# Mutating a nanobody against dynein light chain roadblock

The target is dynein light chain roadblock from Parabasalia.

Target sequence: MSEVDQTLKRIVGNKSVDGILVLDGKNKVTHAALKQFEQNKVAEKLSPLIEKARCMVRDLDPTNDLTFLRIRADNYEILVSPGDDYTLIVFQKVTPLEL

Starting nanobody, numbered sequentially along the chain: QVQLQESGGGLVQPGGSLRLSCAASGRTSNILLMSWFRQAPGKEREFVATALASGDIKFYADSVQGRFTVSRDNAKNTVYLQMNSLKPEDTAVYYCAIFVRESRRSFTPYWGQGTQVTVSS

Backbone model:
Amino acid sequence: MSEVDQTLKRIVGNKSVDGILVLDGKNKVTHAALKQFEQNKVAEKLSPLIEKARCMVRDLDPTNDLTFLRIRADNYEILVSPGDDYTLIVFQKVTPLEL
Amino acid sequence: QVQLQESGGGLVQPGGSLRLSCAASGRTSNILLMSWFRQAPGKEREFVATALASGDIKFYADSVQGRFTVSRDNAKNTVYLQMNSLKPEDTAVYYCAIFVRESRRSFTPYWGQGTQVTVSS
């Protein structure tokens, strides 16, 4: 119970959120509210990436775990909060970096 | 733990309205999503609507868009589902679901017992 909980509440309360996806322990979609992408395709492509990221964090330091994964594209960001039971995925609109 | 209390189901004629409520009590400080699902006889449970932590951001299944409105009162930790223009195909047991982060590795749903909504002439 921690700062992770407070961070997640701030993220899901952000006005820039325009989509969510929740996956169960078998990476099956249980919630989806996405306009931009087909939900099953996102789950199919993103699940292996999340697992590799979790493995990499543990390989670098076995006492650690992945708590967030952020993927920033030009005009959106995907925020992943992994868990053993369920995984929360949030889609946010962002302003492209102009510099 | 979180306890859920659902109310508002019943029998209604096509075109009618119902308002469902689900109040959460107990350890509610880490609720991220408050959602409604439904399950018709012989079908899989399907998503209906969700309200994110702020209550300002809401998502709906295509089948209910424009007819149903989800809202939440964060002070009361209560989610509502206003169902208008009800159709026979809306007949189902409606479940409240609350998703919380229990630990760094556990994002856990709590489910209500369900409330029956029946739409028939």
């Amino acid at each position: 119970m921690s700062e992770v909980d407070q961070t997640l509440k701030r993220i899901v309360g952000n006005k820039s959120v325009d989509g969510i996806l929740v996956l169960d322990g078998k990476n099956k979609v249980t919630h989806a509210a996405l306009k931009q992408f087909e939900q099953n395709k996102v789950a199919e492509k993103l699940s292996p990436l999340i697992e590799k990221a979790r493995c990499m964090v543990r390989d670098l330091d076995p006492t650690n775990d992945l708590t967030f994964l952020r993927i920033r594209a030009d005009n959106y960001e995907i925020l992943v909060s992994p868990g053993d039971d369920y995984t929360l995925i949030v889609f946010q609109k962002v302003t492209p970096l102009e510099l | 733990q979180v306890q859920l209390q659902e109310s508002g189901g019943g029998l209604v004629q096509p075109g009618g309205s119902l308002r469902l409520s689900c109040a959460a009590s107990g350890r509610t400080s880490n609720i991220l999503l408050m959602s409604w699902f439904r399950q018709a006889p012989g079908k899989e449970r399907e998503f209906v609507a969700t309200a994110l932590a702020s209550g300002d951001i809401k998502f709906y299944a295509d089948s209910v868009q424009g007819r149903f409105t989800v809202s939440r009162d964060n002070a009361k930790n209560t989610v509502y589902l206003q169902m208008n223009s009800l159709k026979p195909e809306d007949t189902a047991v409606y479940y409240c679901a609350i998703f919380v982060r229990e630990s760094r590795r556990s994002f856990t749903p709590y489910w209500g017992q369900g409330t029956q909504v029946t739409v028939s002439s």

All structures and effects on binding described here are computed predictions, not laboratory measurements.

1. The starting nanobody, our initial reference, receives glycine in place of Ser35, aspartate in place of Ser54 and threonine in place of Arg105. Predicted affinity is about the same, so the reference stays. It has no reliable pose for comparison, but in the mutant, CDR3 Thr105 hydrogen-bonds to target Asp84. CDR2 Asp54 forms a salt bridge with target Lys9, perhaps offset by repulsion from target Asp5, while CDR1 Gly35 makes no consistent contact.

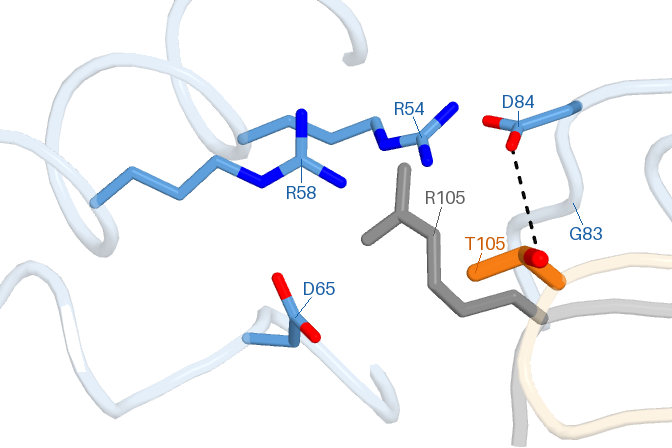
Threonine (orange) in place of Arg105 (gray), with target Arg58, Asp65 and Asp84 among the residues in blue. Dashes in these pictures mark polar contacts in a single prediction; the text counts only contacts that most of the models share.

2. With histidine in place of Arg101 and proline in place of Phe107, both in CDR3, the design underperforms in silico and is set aside. Neither it nor the reference is placed reliably on the target, so contacts cannot explain the difference.

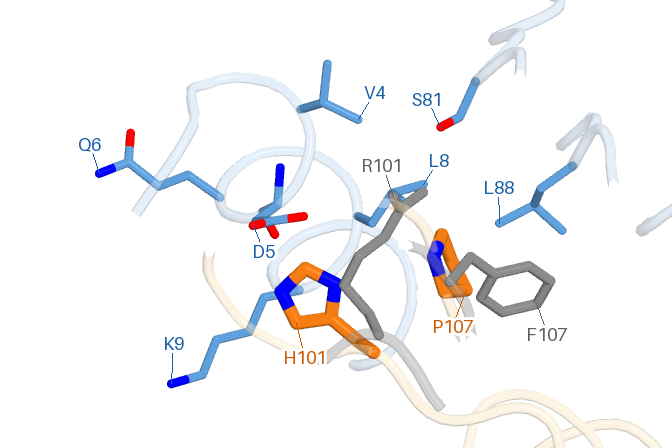
Histidine in place of Arg101 and proline in place of Phe107, with target Asp5, Leu8 and Leu88, the reference overlaid on the new pose.

3. This design carries aspartate in place of Ser29, tyrosine in place of Ser54 and lysine in place of Val100. Predicted binding is stronger. Where the reference has no dependable pose, Tyr54 now rests against Leu8 and Lys9 on a target helix, whose hydrocarbon portions suit an aromatic ring. Asp29 and Lys100 make no consistent contact, though they may act indirectly. All three mutations pass into the new reference.

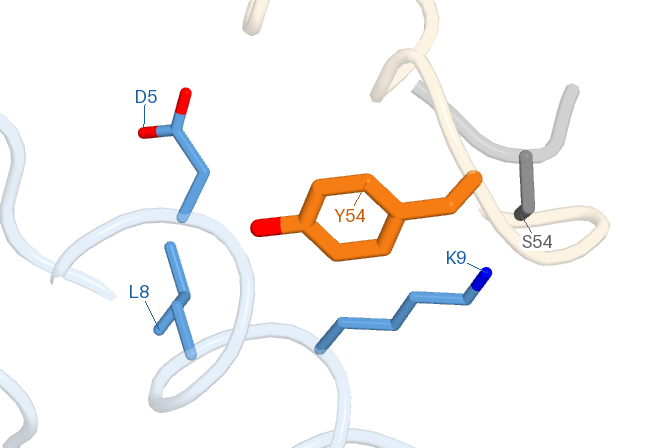
Tyrosine in place of Ser54, with target Asp5, Leu8 and Lys9, the old reference overlaid on the new pose.

4. With serine in place of Gly55 and leucine in place of Pro109, predicted affinity is much higher. CDR2 Ser55 meets target Gly13, where glycine had no regular partner. CDR3 Leu109 keeps proline's contact with target Tyr86 and also reaches His31. Binder Leu33 gains contact with target His31, as does binder Phe37 with target Thr30, while binder Phe99 moves from target His31 to Leu88. Broader packing plausibly outweighs lost hydrogen bonds to target Ser81 and Asp85. Neither mutation can be credited alone, and this design becomes the reference.

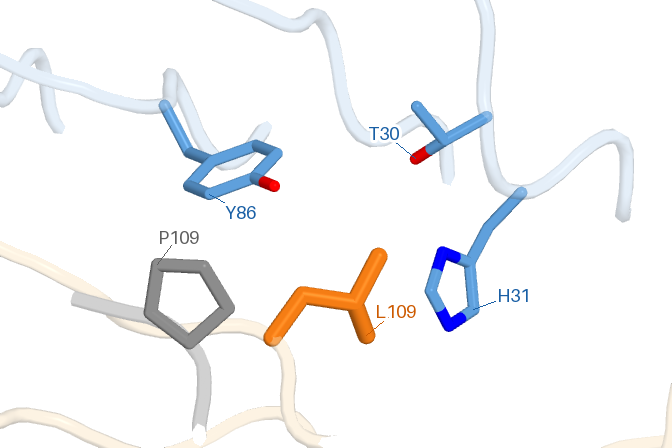
Leucine in place of Pro109, with target Thr30, His31 and Tyr86.

5. Leucine in place of Met34, serine in place of Arg101 and serine in place of Thr108 give weaker predicted binding. In the reference, Arg101 forms a salt bridge with target Asp5 and lies against Leu8. Serine has neither the charge nor the reach, and meets target Tyr86 in a different pose. Binder position 108 loses a faint touch on that tyrosine, and position 34 stays out of steady contact.

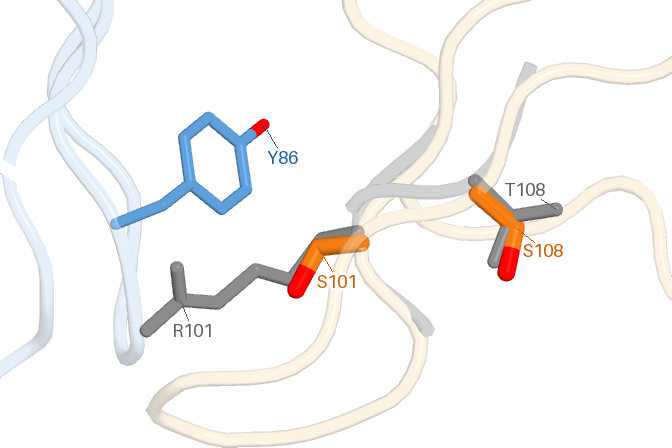
Serines in place of Arg101 and Thr108, with target Tyr86, the reference overlaid on the new pose.

6. A design with threonine in place of Lys58 and serines in place of Arg101 and Thr108 underperforms in silico. The pose changes, and Ser101 again trades target Asp5 and Leu8 for Tyr86. CDR2 position 58, previously unengaged, grazes target Gln92, while the light contact of position 108 moves from target Tyr86 to Val4. Such glancing contacts seem poor compensation for the salt bridge.

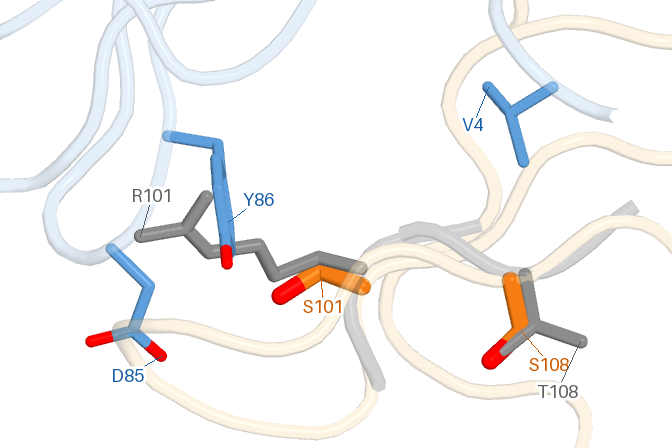
Serines in place of Arg101 and Thr108, with target Val4, Asp85 and Tyr86, the reference overlaid on the new pose.

7. With threonine in place of Ile57 and serine in place of Arg101, predicted affinity is lower. CDR2 Ile57 had nestled against Lys15 and Val17 in a target loop. In a new pose, the more polar Thr57 hydrogen-bonds to target Arg70 and contacts Leu79, while Ser101 bonds to the backbone of target Tyr86. New hydrogen bonds need not mean a better design.

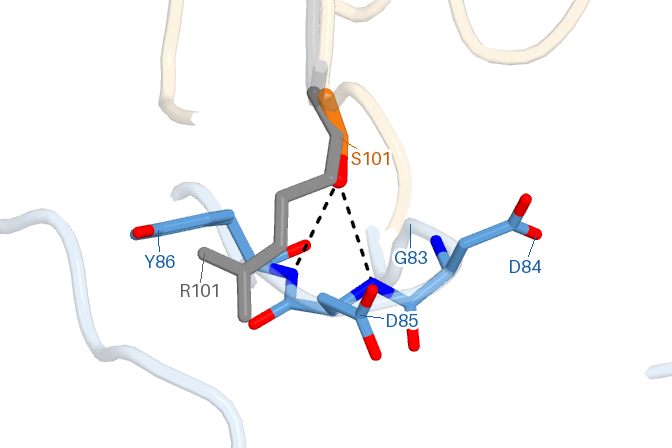
Serine in place of Arg101, with target Gly83 through Tyr86, the reference overlaid on the new pose.

8. Alanines in place of Leu33 and Ser35, together with methionine in place of Leu52, make predicted binding much weaker. No reliable pose remains. In the reference, CDR1 Leu33 covers target Ile20 and His31, Ser35 hydrogen-bonds to that histidine, and CDR2 Leu52 sits against target Val12 and Val17. Alanine offers neither leucine's bulk nor serine's hydroxyl, a likely cost, although the methionine may share the blame.

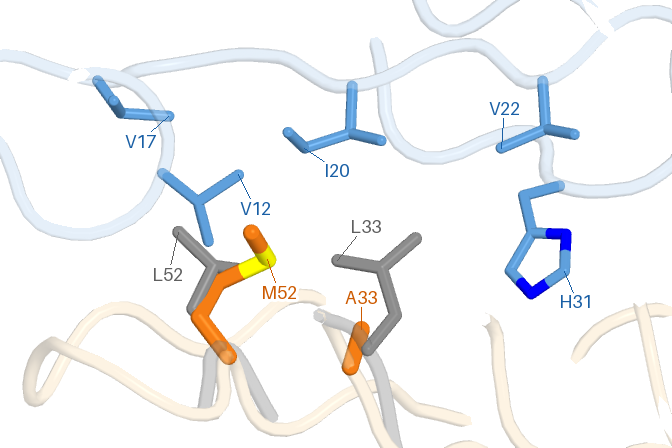
Methionine in place of Leu52 and alanine in place of Leu33, with target Val12, Val17, Ile20 and His31, the mutant overlaid on the reference pose.

9. Pairing threonine in place of Lys58 with serine in place of Arg101 lowers predicted affinity. As in design 6, the nanobody sits differently, with Thr58 brushing target Gln92 and Ser101 against target Tyr86. The mutation at position 108 is therefore unnecessary for the decline, and suspicion falls on the lost arginine contacts.

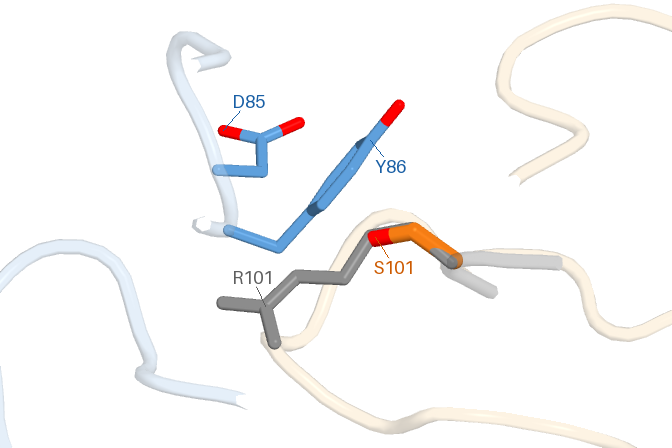
Serine in place of Arg101, with target Asp85 and Tyr86, the reference overlaid on the new pose.

10. Here the binder has serine in place of Tyr54, threonine in place of Ile57 and tyrosine in place of Phe107. It underperforms by a wide margin in silico. Tyr107 retains phenylalanine's packing against target Leu8, Ser81, Gly83, Tyr86 and Leu88 and adds hydrogen bonding to Ser81. However, the smaller Ser54 only skims target Lys9 and Gly13, Thr57 hardly reaches target Val17, and binder Leu52 loses that valine. Thinner CDR2 packing is a plausible cause, though burying the tyrosine hydroxyl could also cost.

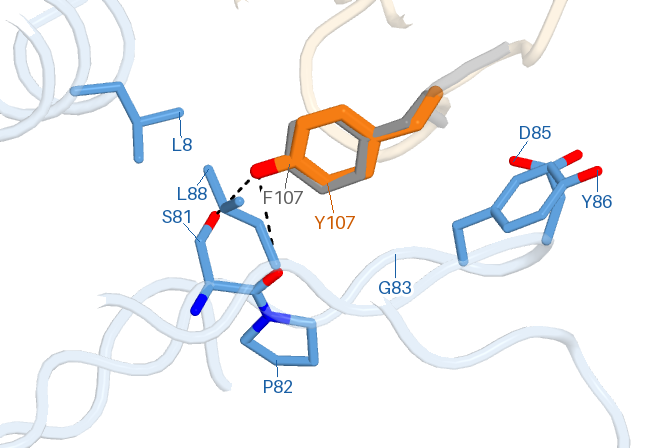
Tyrosine in place of Phe107, with target Leu8, Ser81, Tyr86 and Leu88.

11. With glycine in place of Ser55 and isoleucine in place of Thr108, predicted affinity is much lower. Glycine gives up the contact with target Gly13, and isoleucine loses threonine's slight touch on target Tyr86. The pose shifts, taking binder Arg101 and Phe107 off target Leu8 and binder Phe47 off target Ala33. Alongside design 4, this suggests that Ser55 helps seat the nanobody, but neither design isolates it.

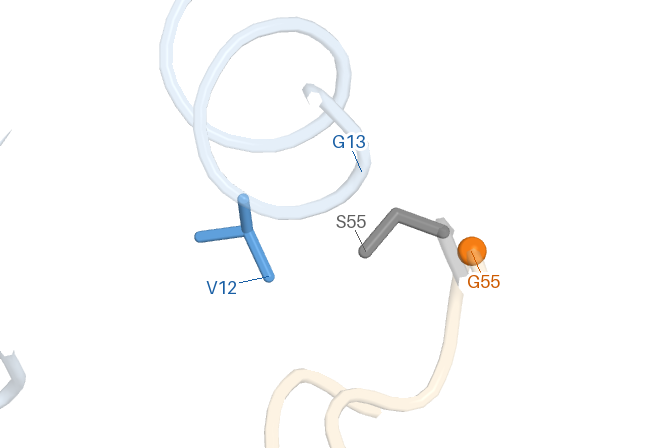
Glycine in place of Ser55, with target Val12 and Gly13.

12. Asparagine in place of Ile57, threonine in place of Lys58 and serine in place of Arg101 leave predicted binding essentially unchanged, and the reference is retained. Asn57 exchanges isoleucine's packing for hydrogen bonds to the backbone of target Asn14 and Val17. Ser101 stays in faint contact with target Asp5 and Leu8, and Thr58 is unengaged. Only Asn57 separates this design from design 9, so it accounts for the recovery, probably because its amide secures CDR2 to the target loop.

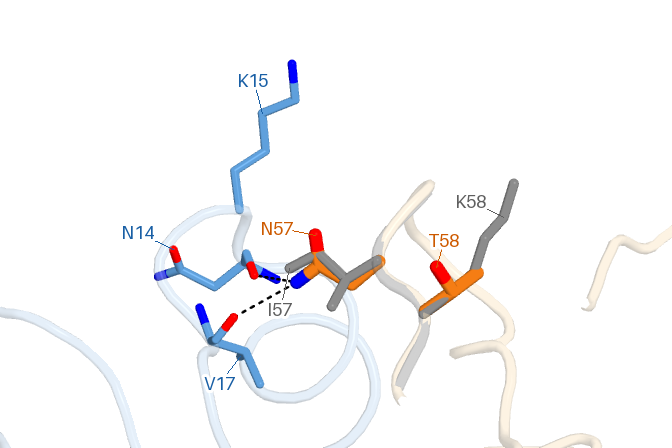
Asparagine in place of Ile57 and threonine in place of Lys58, with target Asn14, Lys15 and Val17.

13. The binder takes glutamate in place of Leu32 and asparagine in place of Phe107, and predicted binding is weaker. CDR1 position 32 moves from target Val12 to Leu8 and Leu88, putting a charge against nonpolar side chains. Asn107 hydrogen-bonds to the backbone of target Ser81 and Tyr86 but keeps only Tyr86 among phenylalanine's packing partners. Binder Leu33 also loses target His31. Gains elsewhere, including hydrogen bonds from binder Arg101, apparently fail to repay the lost hydrophobic fit.

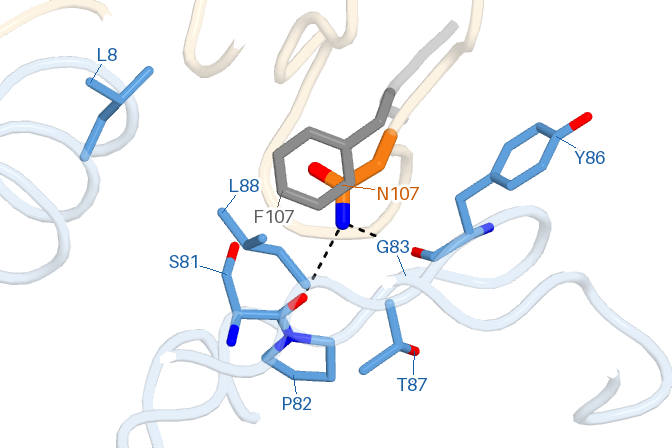
Asparagine in place of Phe107, with target Leu8, Ser81, Tyr86 and Leu88.

14. Combining lysine in place of Asn30, tyrosine in place of Leu52 and threonine in place of Tyr54 gives far lower predicted affinity. Locally, little explains this. Lys30 turns a marginal contact with target Asp5 into a salt bridge, Tyr52 adds target Ile20 to Val12 and Val17, and Thr54 still meets target Lys9. Yet binder Ile57, Arg101 and Phe107 lose target Lys15, Leu8 and Leu88, respectively. Perhaps the bulkier Tyr52 props the surfaces apart.

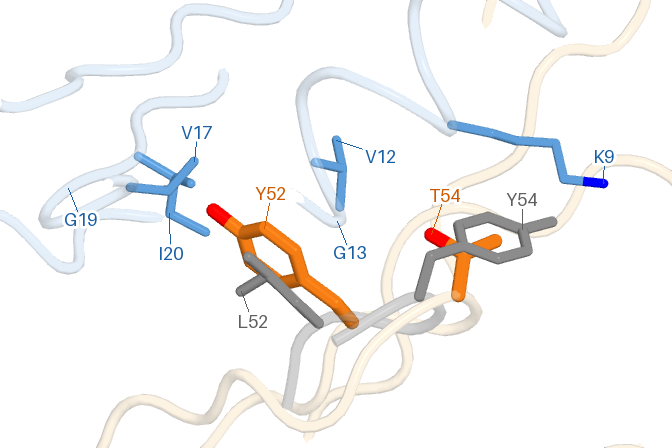
Tyrosine in place of Leu52 and threonine in place of Tyr54, with target Lys9, Val12, Val17 and Ile20.

15. With leucine in place of Tyr54 and tyrosine in place of Arg101, the design underperforms in silico. Both positions leave the target helix as the pose changes: Leu54 grazes target Thr67 and Tyr86, and Tyr101 lies against target Asp85 and Tyr86. Bulk alone does not appear to replace arginine's charge pairing with target Asp5, though losing the ring at position 54 may also matter.

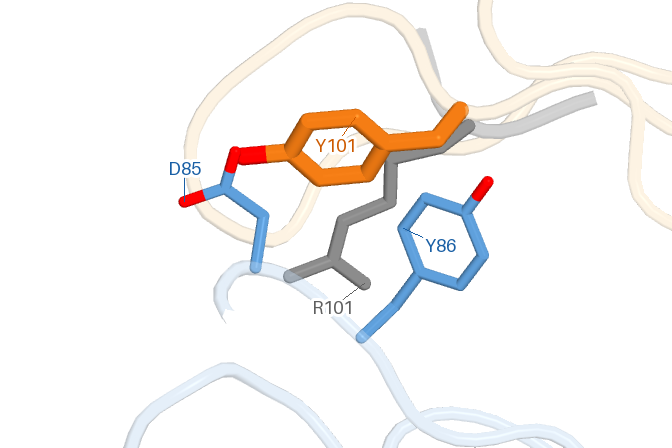
Tyrosine in place of Arg101, with target Asp85 and Tyr86, the reference overlaid on the new pose.

16. Serines in place of Met34 and Arg101, plus histidine in place of Ser106, weaken predicted binding. Ser101 again leaves target Asp5 and Leu8 for Tyr86 in an altered pose. His106 loses serine's light contact with target Asp84 and Asp85, and position 34 remains unengaged. Nothing here seems to make up for the arginine.

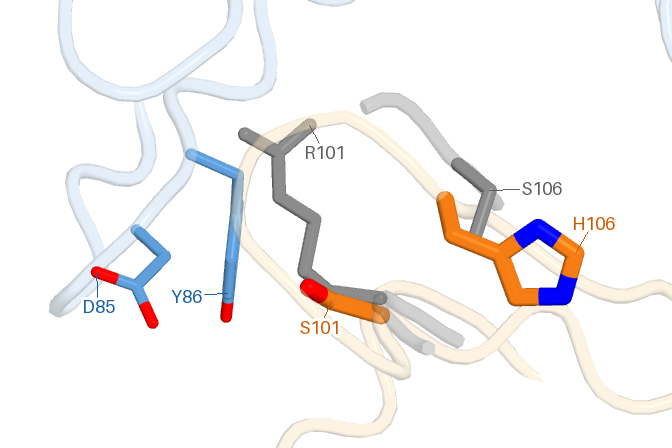
Serine in place of Arg101 and histidine in place of Ser106, with target Asp85 and Tyr86, the reference overlaid on the new pose.

17. This design has histidine in place of Asn30 and methionine in place of Phe107. Predicted binding is far weaker. His30 contacts target Met1 and hydrogen-bonds to Asp5, which asparagine only brushed. Met107 keeps target Ser81, Tyr86 and Leu88 and adds Thr87, but loses Leu8 and Gly83, while binder Phe47 loses target Ala32. A flexible chain may fill this site less well than a flat ring, although His30 could contribute to the drop.

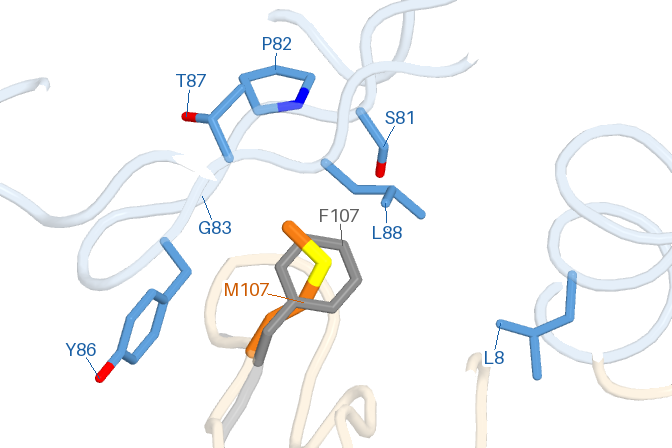
Methionine in place of Phe107, with target Leu8, Ser81, Gly83, Tyr86 and Leu88.

The best overall is design 4, with much higher predicted affinity than the start and a moderately confident modelled interface. It carries aspartate in place of Ser29, tyrosine in place of Ser54, serine in place of Gly55, lysine in place of Val100 and leucine in place of Pro109.

Final sequence: QVQLQESGGGLVQPGGSLRLSCAASGRTDNILLMSWFRQAPGKEREFVATALAYSDIKFYADSVQGRFTVSRDNAKNTVYLQMNSLKPEDTAVYYCAIFKRESRRSFTLYWGQGTQVTVSS

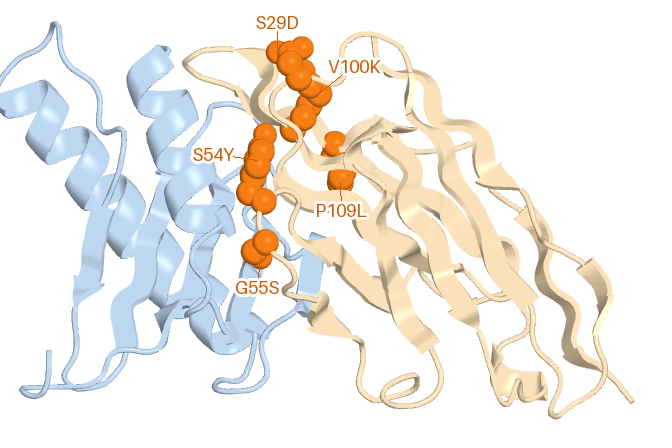
The final complex, with the target pale blue, the binder pale orange and side chains that differ from the start as orange spheres.

The predictions favor broad hydrophobic packing supported by well-placed polar groups, although individual roles are mostly inferred from combined mutations. In CDR3, they favor phenylalanine at 107 against target Leu8, Tyr86 and Leu88, leucine at 109 against target His31 and Tyr86, and arginine at 101 beside target Asp5. In CDR2, they favor leucine at 52 on target Val12 and Val17, tyrosine at 54 along target Lys9, and serine at 55 against target Gly13. Binder position 57 suits isoleucine for packing, or asparagine for backbone hydrogen bonds, which in one design compensates for losing Arg101.

Around target His31, the favored design keeps nonpolar Leu33, the Ser35 hydroxyl and the framework rings of Phe37 and Phe47. Binder Leu32, Phe59 and Phe99 extend the packing, while binder Asp62 and Arg105 form salt bridges with target Lys35 and Asp65, respectively. The predictions disfavor designs that shrink the packing residues, put charge against the target's leucines, remove Arg101 without compensation, or gain a hydrogen bond or salt bridge at the expense of the surrounding fit.